# Mutating a minibinder against a Caenispirillum response regulator

The target is a two-component system response regulator from Caenispirillum, possibly a single domain of it.

Target sequence: MNAQPLFLLVEDNRDDAELTREALKEADPRVTLEWARDGEECLEYLRGDKPEPDLILLDLNMPRMDGREALREIKGNEAWRHIPVVILTTSEAEADVMESYRHFANAYMVKPITIDDLIDIMTQLSTFWLNSFLRRPAAI

Starting binder: MSEEEKKHEKIFEEVEKIFDKRIEEIKKKGESKKKIRITKLKLQLAAQMDPDTLEEYLEKLKKQ

A model of the two together, with the target as the first chain:
């Protein structure tokens, strides 16, 4: 119940990851951001001893395909498939196509270009998720 | 389909109707595409909630 909310960011660009951390701090300092540099680090995090993320932010615009492999592993694993995933895309057209499918395994959003947009979206995510998170006591 | 999945589906249909109405209102007012995308993102995240959380969320939406 009282565990800090935690987002896991999968992002290969250090500068983008640090901007996201700064934006989340501004949007909601209660939320901890963990950073994985690629899909393999994401899976290592999930297999490890660290707290389970409440939400995964997955940037698939990376040079390697391991982000997509990590996504398949997450959604195919009974232990992890409940963790919400927000896929970051640079294509508004791709986001529109994914939104047309009503049986959402994942959520899609367009990667923000400006720091103000990043703060706004982090605020919207944390506000939305805190309502869900704060009302869920630990399973007995 | 399990009982929990059936419950989720029924509740999500109601959430979806509320969101569809909100998106149409945003479009009629000529508001930004960004506001529509944020609204759709929240719907996509709601689809990933467990049934009890989703039911609570639905009750909050009805009060808005």
């Amino acid at each position: 119940m009282n565990a800090q909310p935690l987002f896991l960011l999968v992002e290969d660009n250090r500068d983008d990851a640090e901007l996201t951390r700064e934006a989340l701090k501004e949007a909601d300092p209660r939320v901890t951001l963990e950073w994985a540099r690629d899909g393999e680090e994401c899976l290592e995090y999930l297999r490890g001893d660290k707290p389970e993320p409440d939400l995964i932010l997955l940037d698939l615009n990376m040079p390697r395909m391991d982000g997509r492999e990590a996504l398949r592993e997450i959604k195919g694993n009974e232990a992890w498939r409940h963790i919400p995933v927000v896929i970051l895309t640079t294509s508004e057209a791709e986001a529109d196509v994914m939104e047309s499918y009503r049986h959402f395994a994942n959520a899609y959003m367009v990667k923000p270009i400006t720091i103000d947009d990043l703060i706004d979206i982090m605020t919207q995510l944390s506000t939305f998720w805190l309502n869900s998170f704060l009302r869920r006591p630990a399973a007995i | 389909m399990s009982e929990e999945e059936k419950k989720h589906e029924k509740i999500f249909e109601e959430v979806e109707k509320i969101f569809d109405k909100r998106i149409e209102e945003i479009k009629k007012k000529g508001e930004s595409k960004k506001k529509i995308r944020i609204t759709k993102l929240k719907l996509q995240l709601a689809a990933q909630m467990d049934p009890d959380t989703l039911e609570e969320y639905l009750e909050k939406l009805k009060k808005q």

Every structure and outcome here is a computational prediction, not the result of an assay.

## Q44F, A46V, D52E

Q: Do Q44F, A46V and D52E affect how the binder binds?

A: They seem to: predicted binding weakens, so the starting design remains the incumbent. In its second helix, Q44 hydrogen-bonds to the backbone of target Y108, which phenylalanine's side chain cannot do. Binder A46 only grazes the target, and D52 makes no lasting contact. The mutant cannot be placed reliably, so the cause is uncertain.

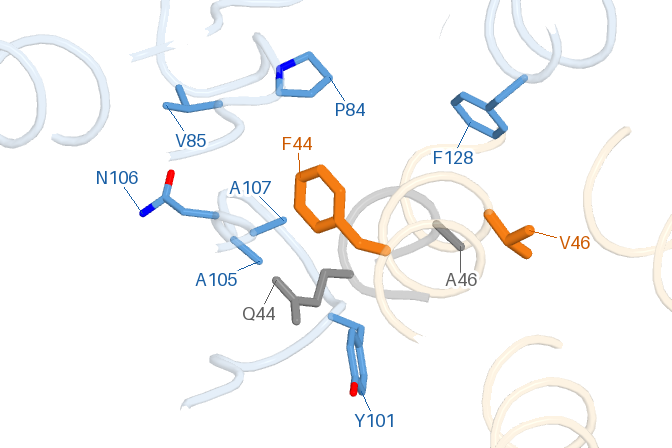
Q44F and A46V near target A107 and F128, with old side chains gray, new ones orange and target residues blue. The close-ups each come from a single predicted structure, whose polar contacts are dashed; the description keeps to bonds found in a majority of the models.

## Q44E, D52W, K60S

Q: After Q44E, D52W and K60S, how well does the binder bind?

A: Much less well, the prediction suggests. Glutamate puts a charge where binder Q44 lies against target F104 and A107, which may be costly. Binder positions 52 and 60, in the third helix, had little contact to lose. No dependable pose emerges.

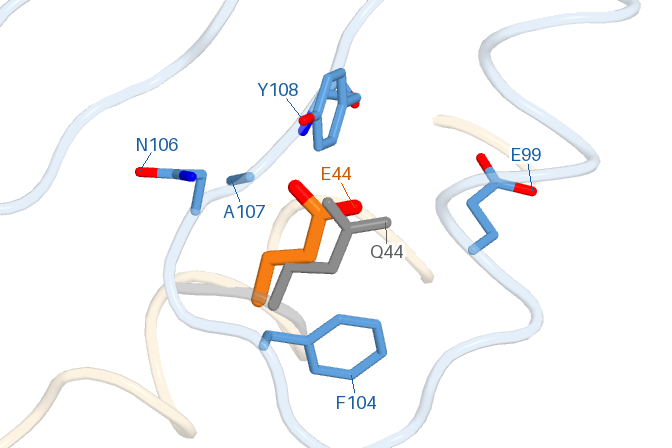
Q44E, overlaid on the incumbent's pose, near target F104, A107 and Y108.

## K33N, K40L, A46E

Q: What is the effect of K33N, K40L and A46E?

A: Strongly unfavourable: modelled binding suffers. Binder K40 forms a salt bridge with target E99 that leucine cannot keep, while K33 and A46 only brush the target. The lost bridge is a plausible cause, though the mutant's pose is unresolved.

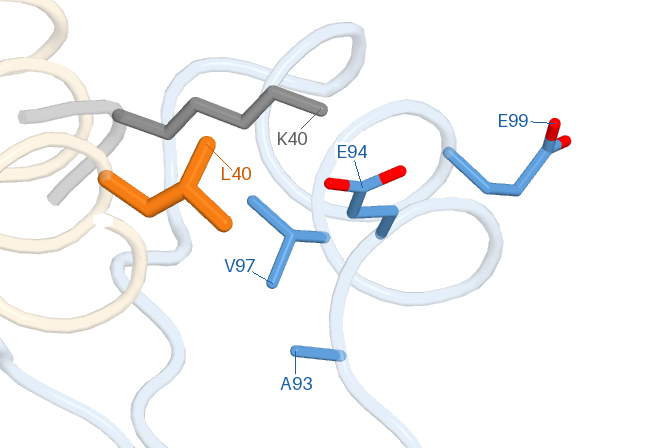
K40L near target V97 and E99.

## K33E, K40Y, K42Q

Q: Do K33E, K40Y and K42Q change binding?

A: Apparently: computed binding weakens. Binder K40 again loses its charge, and E33 could repel target E92. Glutamine also shortens binder K42, which hydrogen-bonds to target Q124 and rests on F128. Without a trustworthy pose, any of these could be responsible.

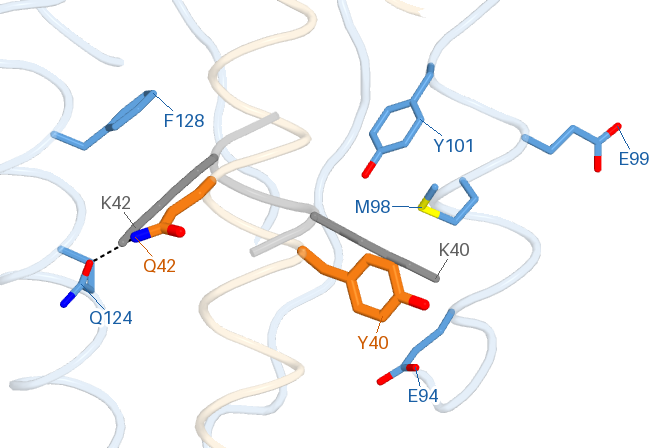
K42Q and K40Y near target E99, Q124 and F128.

## L45F, A47M

Q: How well does the binder bind with L45F and A47M?

A: It is predicted to bind far less well. Binder L45 nestles among target V86, A107 and F128, and A47 meets F104. Both replacements stay hydrophobic but grow, so crowding is a possibility. The mutant's placement is uncertain.

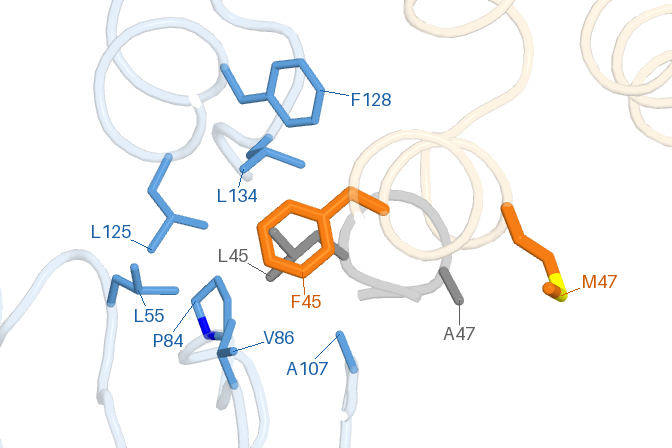
L45F and A47M near target V86, A107 and F128.

## E16N, Q44R, Q48M

Q: How would you characterise E16N, Q44R and Q48M?

A: Very unfavourable for predicted binding. Asparagine cannot keep the salt bridge from binder E16, in the first helix, to target R102. Binder Q44 becomes longer and charged, and methionine lacks the amide with which Q48 hydrogen-bonds to the backbone of target V85. No clear pose separates these effects.

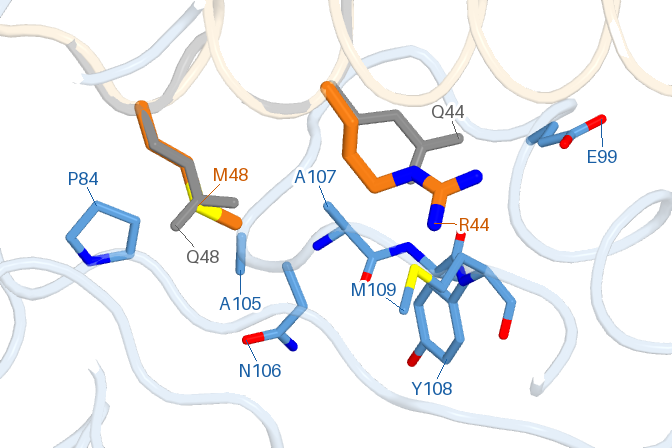
Q48M and Q44R, overlaid on the incumbent's pose, near target P84, A107 and Y108.

## K34R, R37Y, Q48Y

Q: Do K34R, R37Y and Q48Y affect binding?

A: They seem to: modelled binding falls sharply. Binder R37 pairs with target D96 and E99, and tyrosine gives up that charge. K34R keeps the charge facing target D117, while Q48Y brings a ring toward target P84. The pose is unreliable, and no single mutation can be blamed.

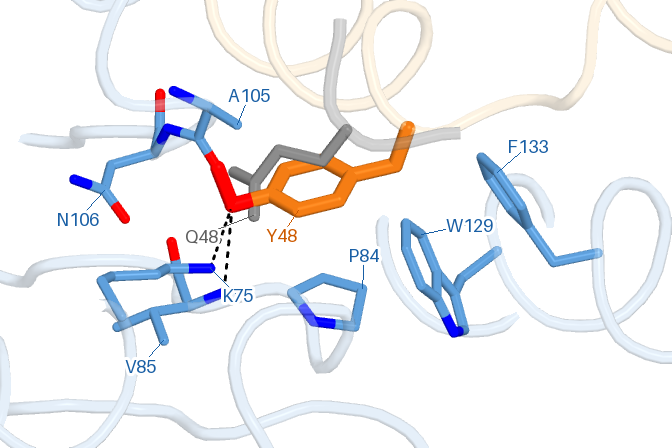
Q48Y near target K75, P84, V85 and W129.

## A46K, Q48D

Q: After A46K and Q48D, how well does the binder bind?

A: Probably far less well, by prediction. Aspartate is shorter than binder Q48 and cannot donate a side-chain hydrogen bond to the backbone of target V85. Lysine at binder position 46 adds charge near target F128. Either might hurt, but no firm pose confirms it.

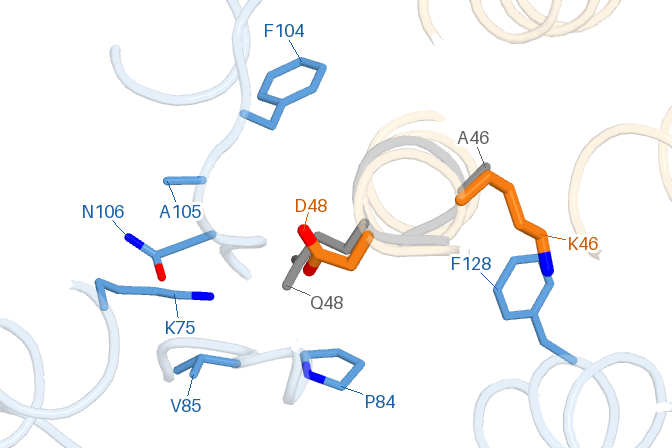
Q48D and A46K, overlaid on the incumbent's pose, near target V85 and F128.

## D20E, Q48Y, E56Y

Q: What is the effect of D20E, Q48Y and E56Y?

A: Favourable: predicted binding improves, and this mutant becomes the incumbent. Binder Y48 keeps the hydrogen bond to the backbone of target V85, adds one to K75, and lies against H82, I83, P84 and W129. Tyrosine plausibly suits this spot by combining a broad ring with a polar tip.

Binder Y56 reaches target F133, where glutamate had no stable partner, while E20 loses the bridge to target R102. Binder L45 trades target V86 and A107 for W129. Q48Y also appeared in a poorer mutant, so the credit stays with the combination.

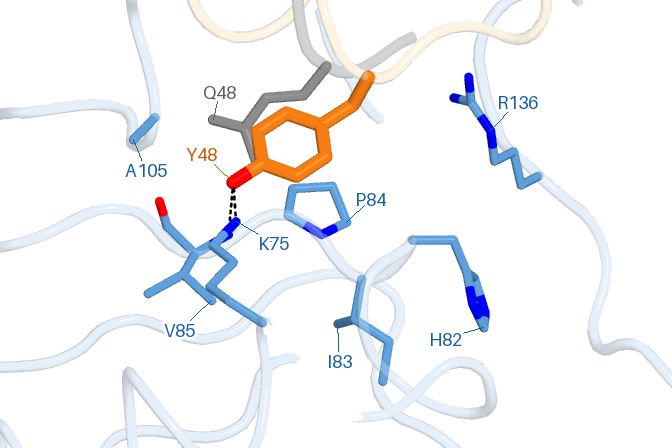
Q48Y near target K75, H82, I83, P84 and V85.

## R37T, I38V, A46L

Q: Do R37T, I38V and A46L alter binding?

A: It appears so: computed binding drops steeply. Threonine cannot keep binder R37's salt bridges to target E92, D96 and E99, and may be too short to reach V110. Valine trims binder I38's side chain against target Q124, and leucine enlarges the marginal A46. The new contacts cannot be established.

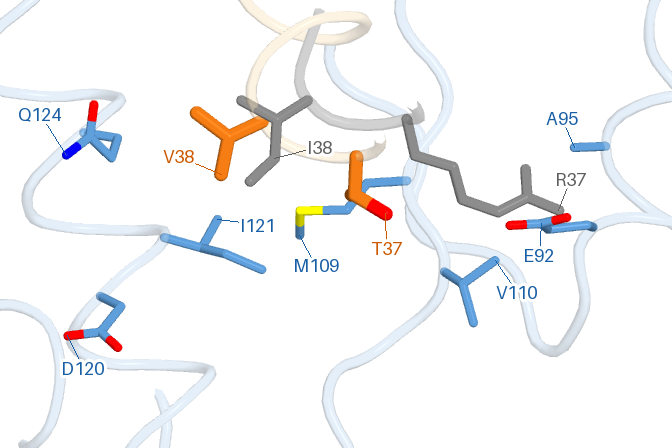
R37T and I38V near target E92, V110 and Q124.

## R37M, Q44G, A46S

Q: How well does the binder bind after R37M, Q44G and A46S?

A: Better, according to the prediction, and all three carry forward into the new incumbent. Binder M37 abandons arginine's salt bridges and settles against target M109, V110 and I121. A long, flexible, nonpolar chain may fit this patch in a way that threonine and tyrosine do not.

Binder G44 loses the hydrogen bond to target Y108 and only skims N106 and A107, while S46 has no lasting contact. Binder K42 also loses its bond to target Q124, and Y56 leaves target F133. The gain belongs to the three mutations together.

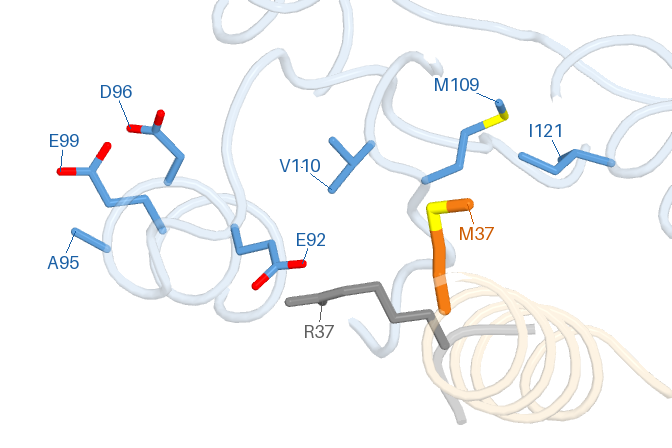
R37M near target E92, M109, V110 and I121.

## L41T, T53I

Q: How would you characterise L41T and T53I?

A: Highly unfavourable: expected binding suffers. Binder L41 makes a hydrophobic contact with target V86, which the smaller, polar threonine may not sustain. Isoleucine removes the hydroxyl from binder T53, beside target R136. The mutant has no convincing pose.

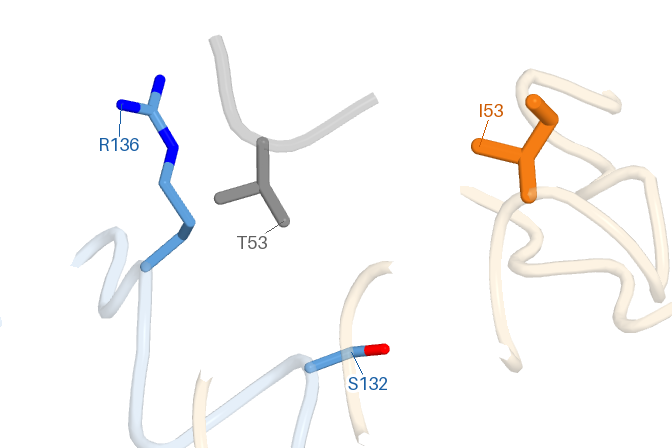
T53I, overlaid on the incumbent's pose, near target S132 and R136.

## K42M, L45I, A47V

Q: Do K42M, L45I and A47V affect binding?

A: They seem to: predicted binding weakens greatly. Binder M42 keeps target F128 and adds Q124, and V47 meets target N106. However, binder I45 exchanges target W129 for V86, and binder M49 loses W129 too. Binder K60 also approaches target R135, a like charge. The lost tryptophan packing and this repulsion may outweigh the additions.

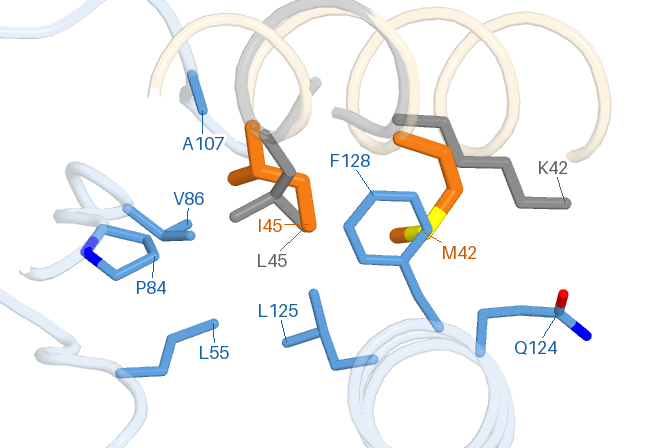
L45I and K42M near target V86, Q124 and F128.

## E16Q, G44R, Y56I

Q: After E16Q, G44R and Y56I, how well does the binder bind?

A: Much less well in the prediction. Binder G44 sits beside target N106 and A107, where arginine may not fit. Isoleucine removes binder Y56's ring from target R136, while E16 had no stable contact to lose. The mutant's position on the target is uncertain.

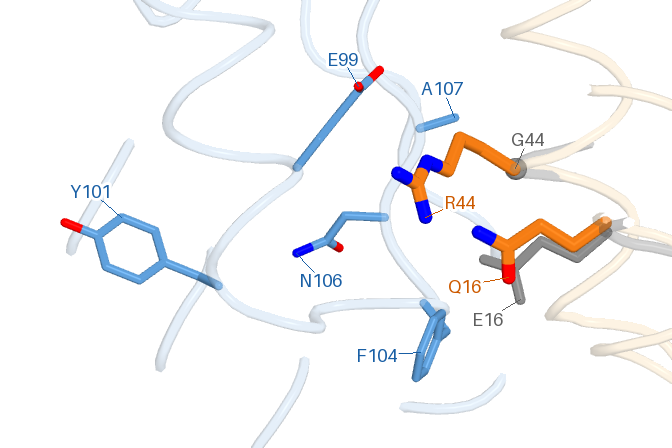
G44R and E16Q near target F104, N106 and A107.

## K34E, Y48F, Y57H

Q: What is the effect of K34E, Y48F and Y57H?

A: Strongly unfavourable for modelled binding. K34E reverses a binder charge paired with target D117 and D120. Y48F removes the hydroxyl that bonds to target K75, N106 and the V85 backbone, and Y57H offers target F128 a smaller, more polar ring. Each could contribute, and no reliable pose distinguishes them.

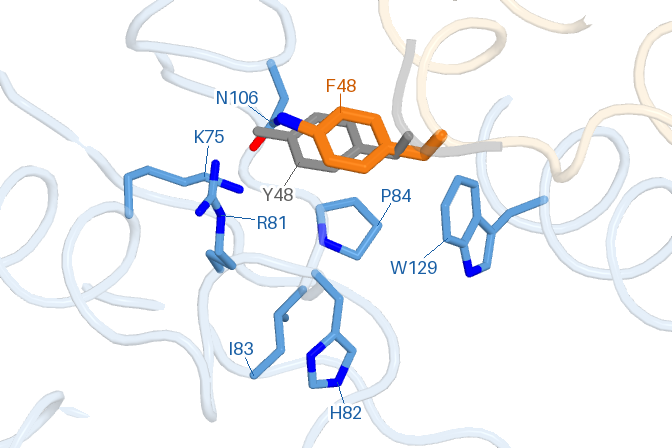
Y48F near target K75, P84, N106 and W129.

## E16D, K33Y, L45Y

Q: Do E16D, K33Y and L45Y change binding?

A: Apparently: computed binding is far weaker. Binder E16 and K33 have little contact, but L45 sits among target A107, F128 and W129. The pose is unresolved, yet mutants carrying phenylalanine, isoleucine or tyrosine here all fare poorly, suggesting that leucine's shape matters.

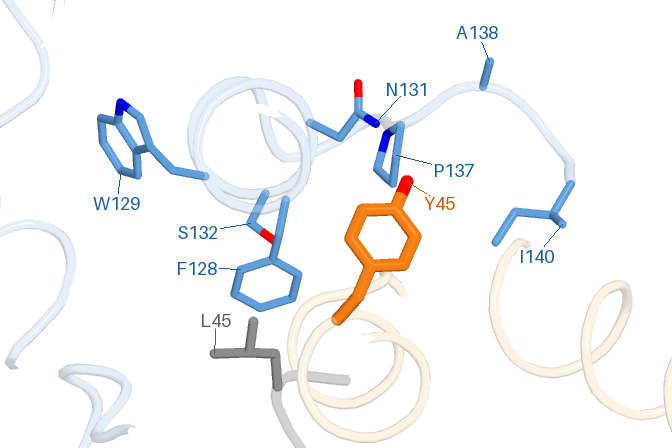
L45Y near target F128, W129 and S132.

## K7R, I26S

Q: How well does the binder bind after K7R and I26S?

A: Better, the prediction suggests, and this mutant becomes the incumbent. Both positions lie in the binder's first helix, and neither has a lasting target contact before or after. Binder K42 regains its hydrogen bond to target Q124, but the contacts do not explain how these mutations help.

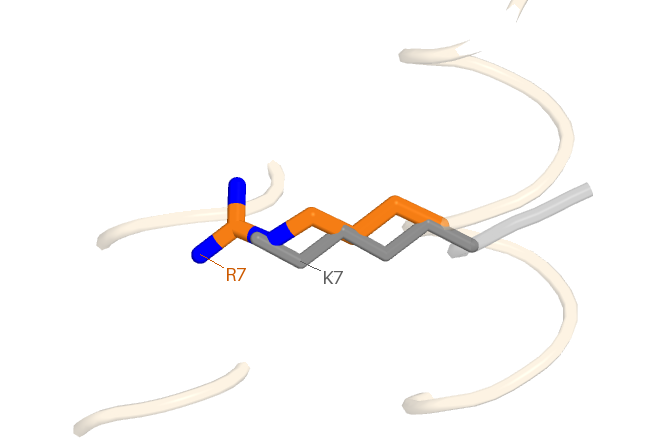
K7R, with no target residue close enough to be drawn.

## The best design

The last incumbent carries K7R, D20E, I26S, R37M, Q44G, A46S, Q48Y and E56Y. It is predicted to bind far better than the starting design, with a confidently modelled interface.

Final binder: MSEEEKRHEKIFEEVEKIFEKRIEESKKKGESKKKIMITKLKLGLSAYMDPDTLEYYLEKLKKQ

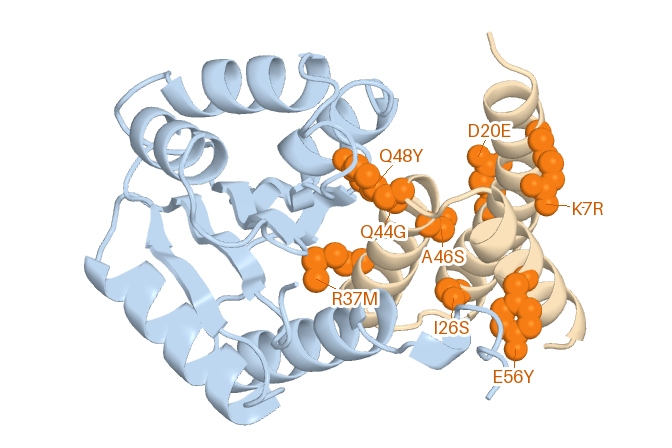
The final complex, with the target pale blue, the binder pale orange and side chains changed from the start as orange spheres.

## What this target wants

Since the mutations come in groups, preferences at single positions are inferences.

The predictions favour a nonpolar face on the binder's second helix. Binder M37 covers target M109, V110 and I121, I38 meets I121 and Q124, and L41 meets V86. Binder L45 sits among target A107, L125, F128 and W129, with M49 alongside. Position 48 favours tyrosine, whose ring contacts target I83, P84 and W129 while its hydroxyl bonds to K75 and the V85 backbone. From the third helix, binder Y56 lies against target L134 to R136, and Y57 against F128 and L134.

Around this core, the predictions favour complementary charges: binder K33, K34 and K40 face target E92, D117/D120 and E99 respectively, and binder E16 faces target R102. Binder K42 bonds to target Q124 and rests on F128.

They favour small residues at binder positions 44, 46 and 47. They disfavour replacing binder L45, shortening L41, removing the hydroxyl of Y48, and losing the positive charge at 34 or 40.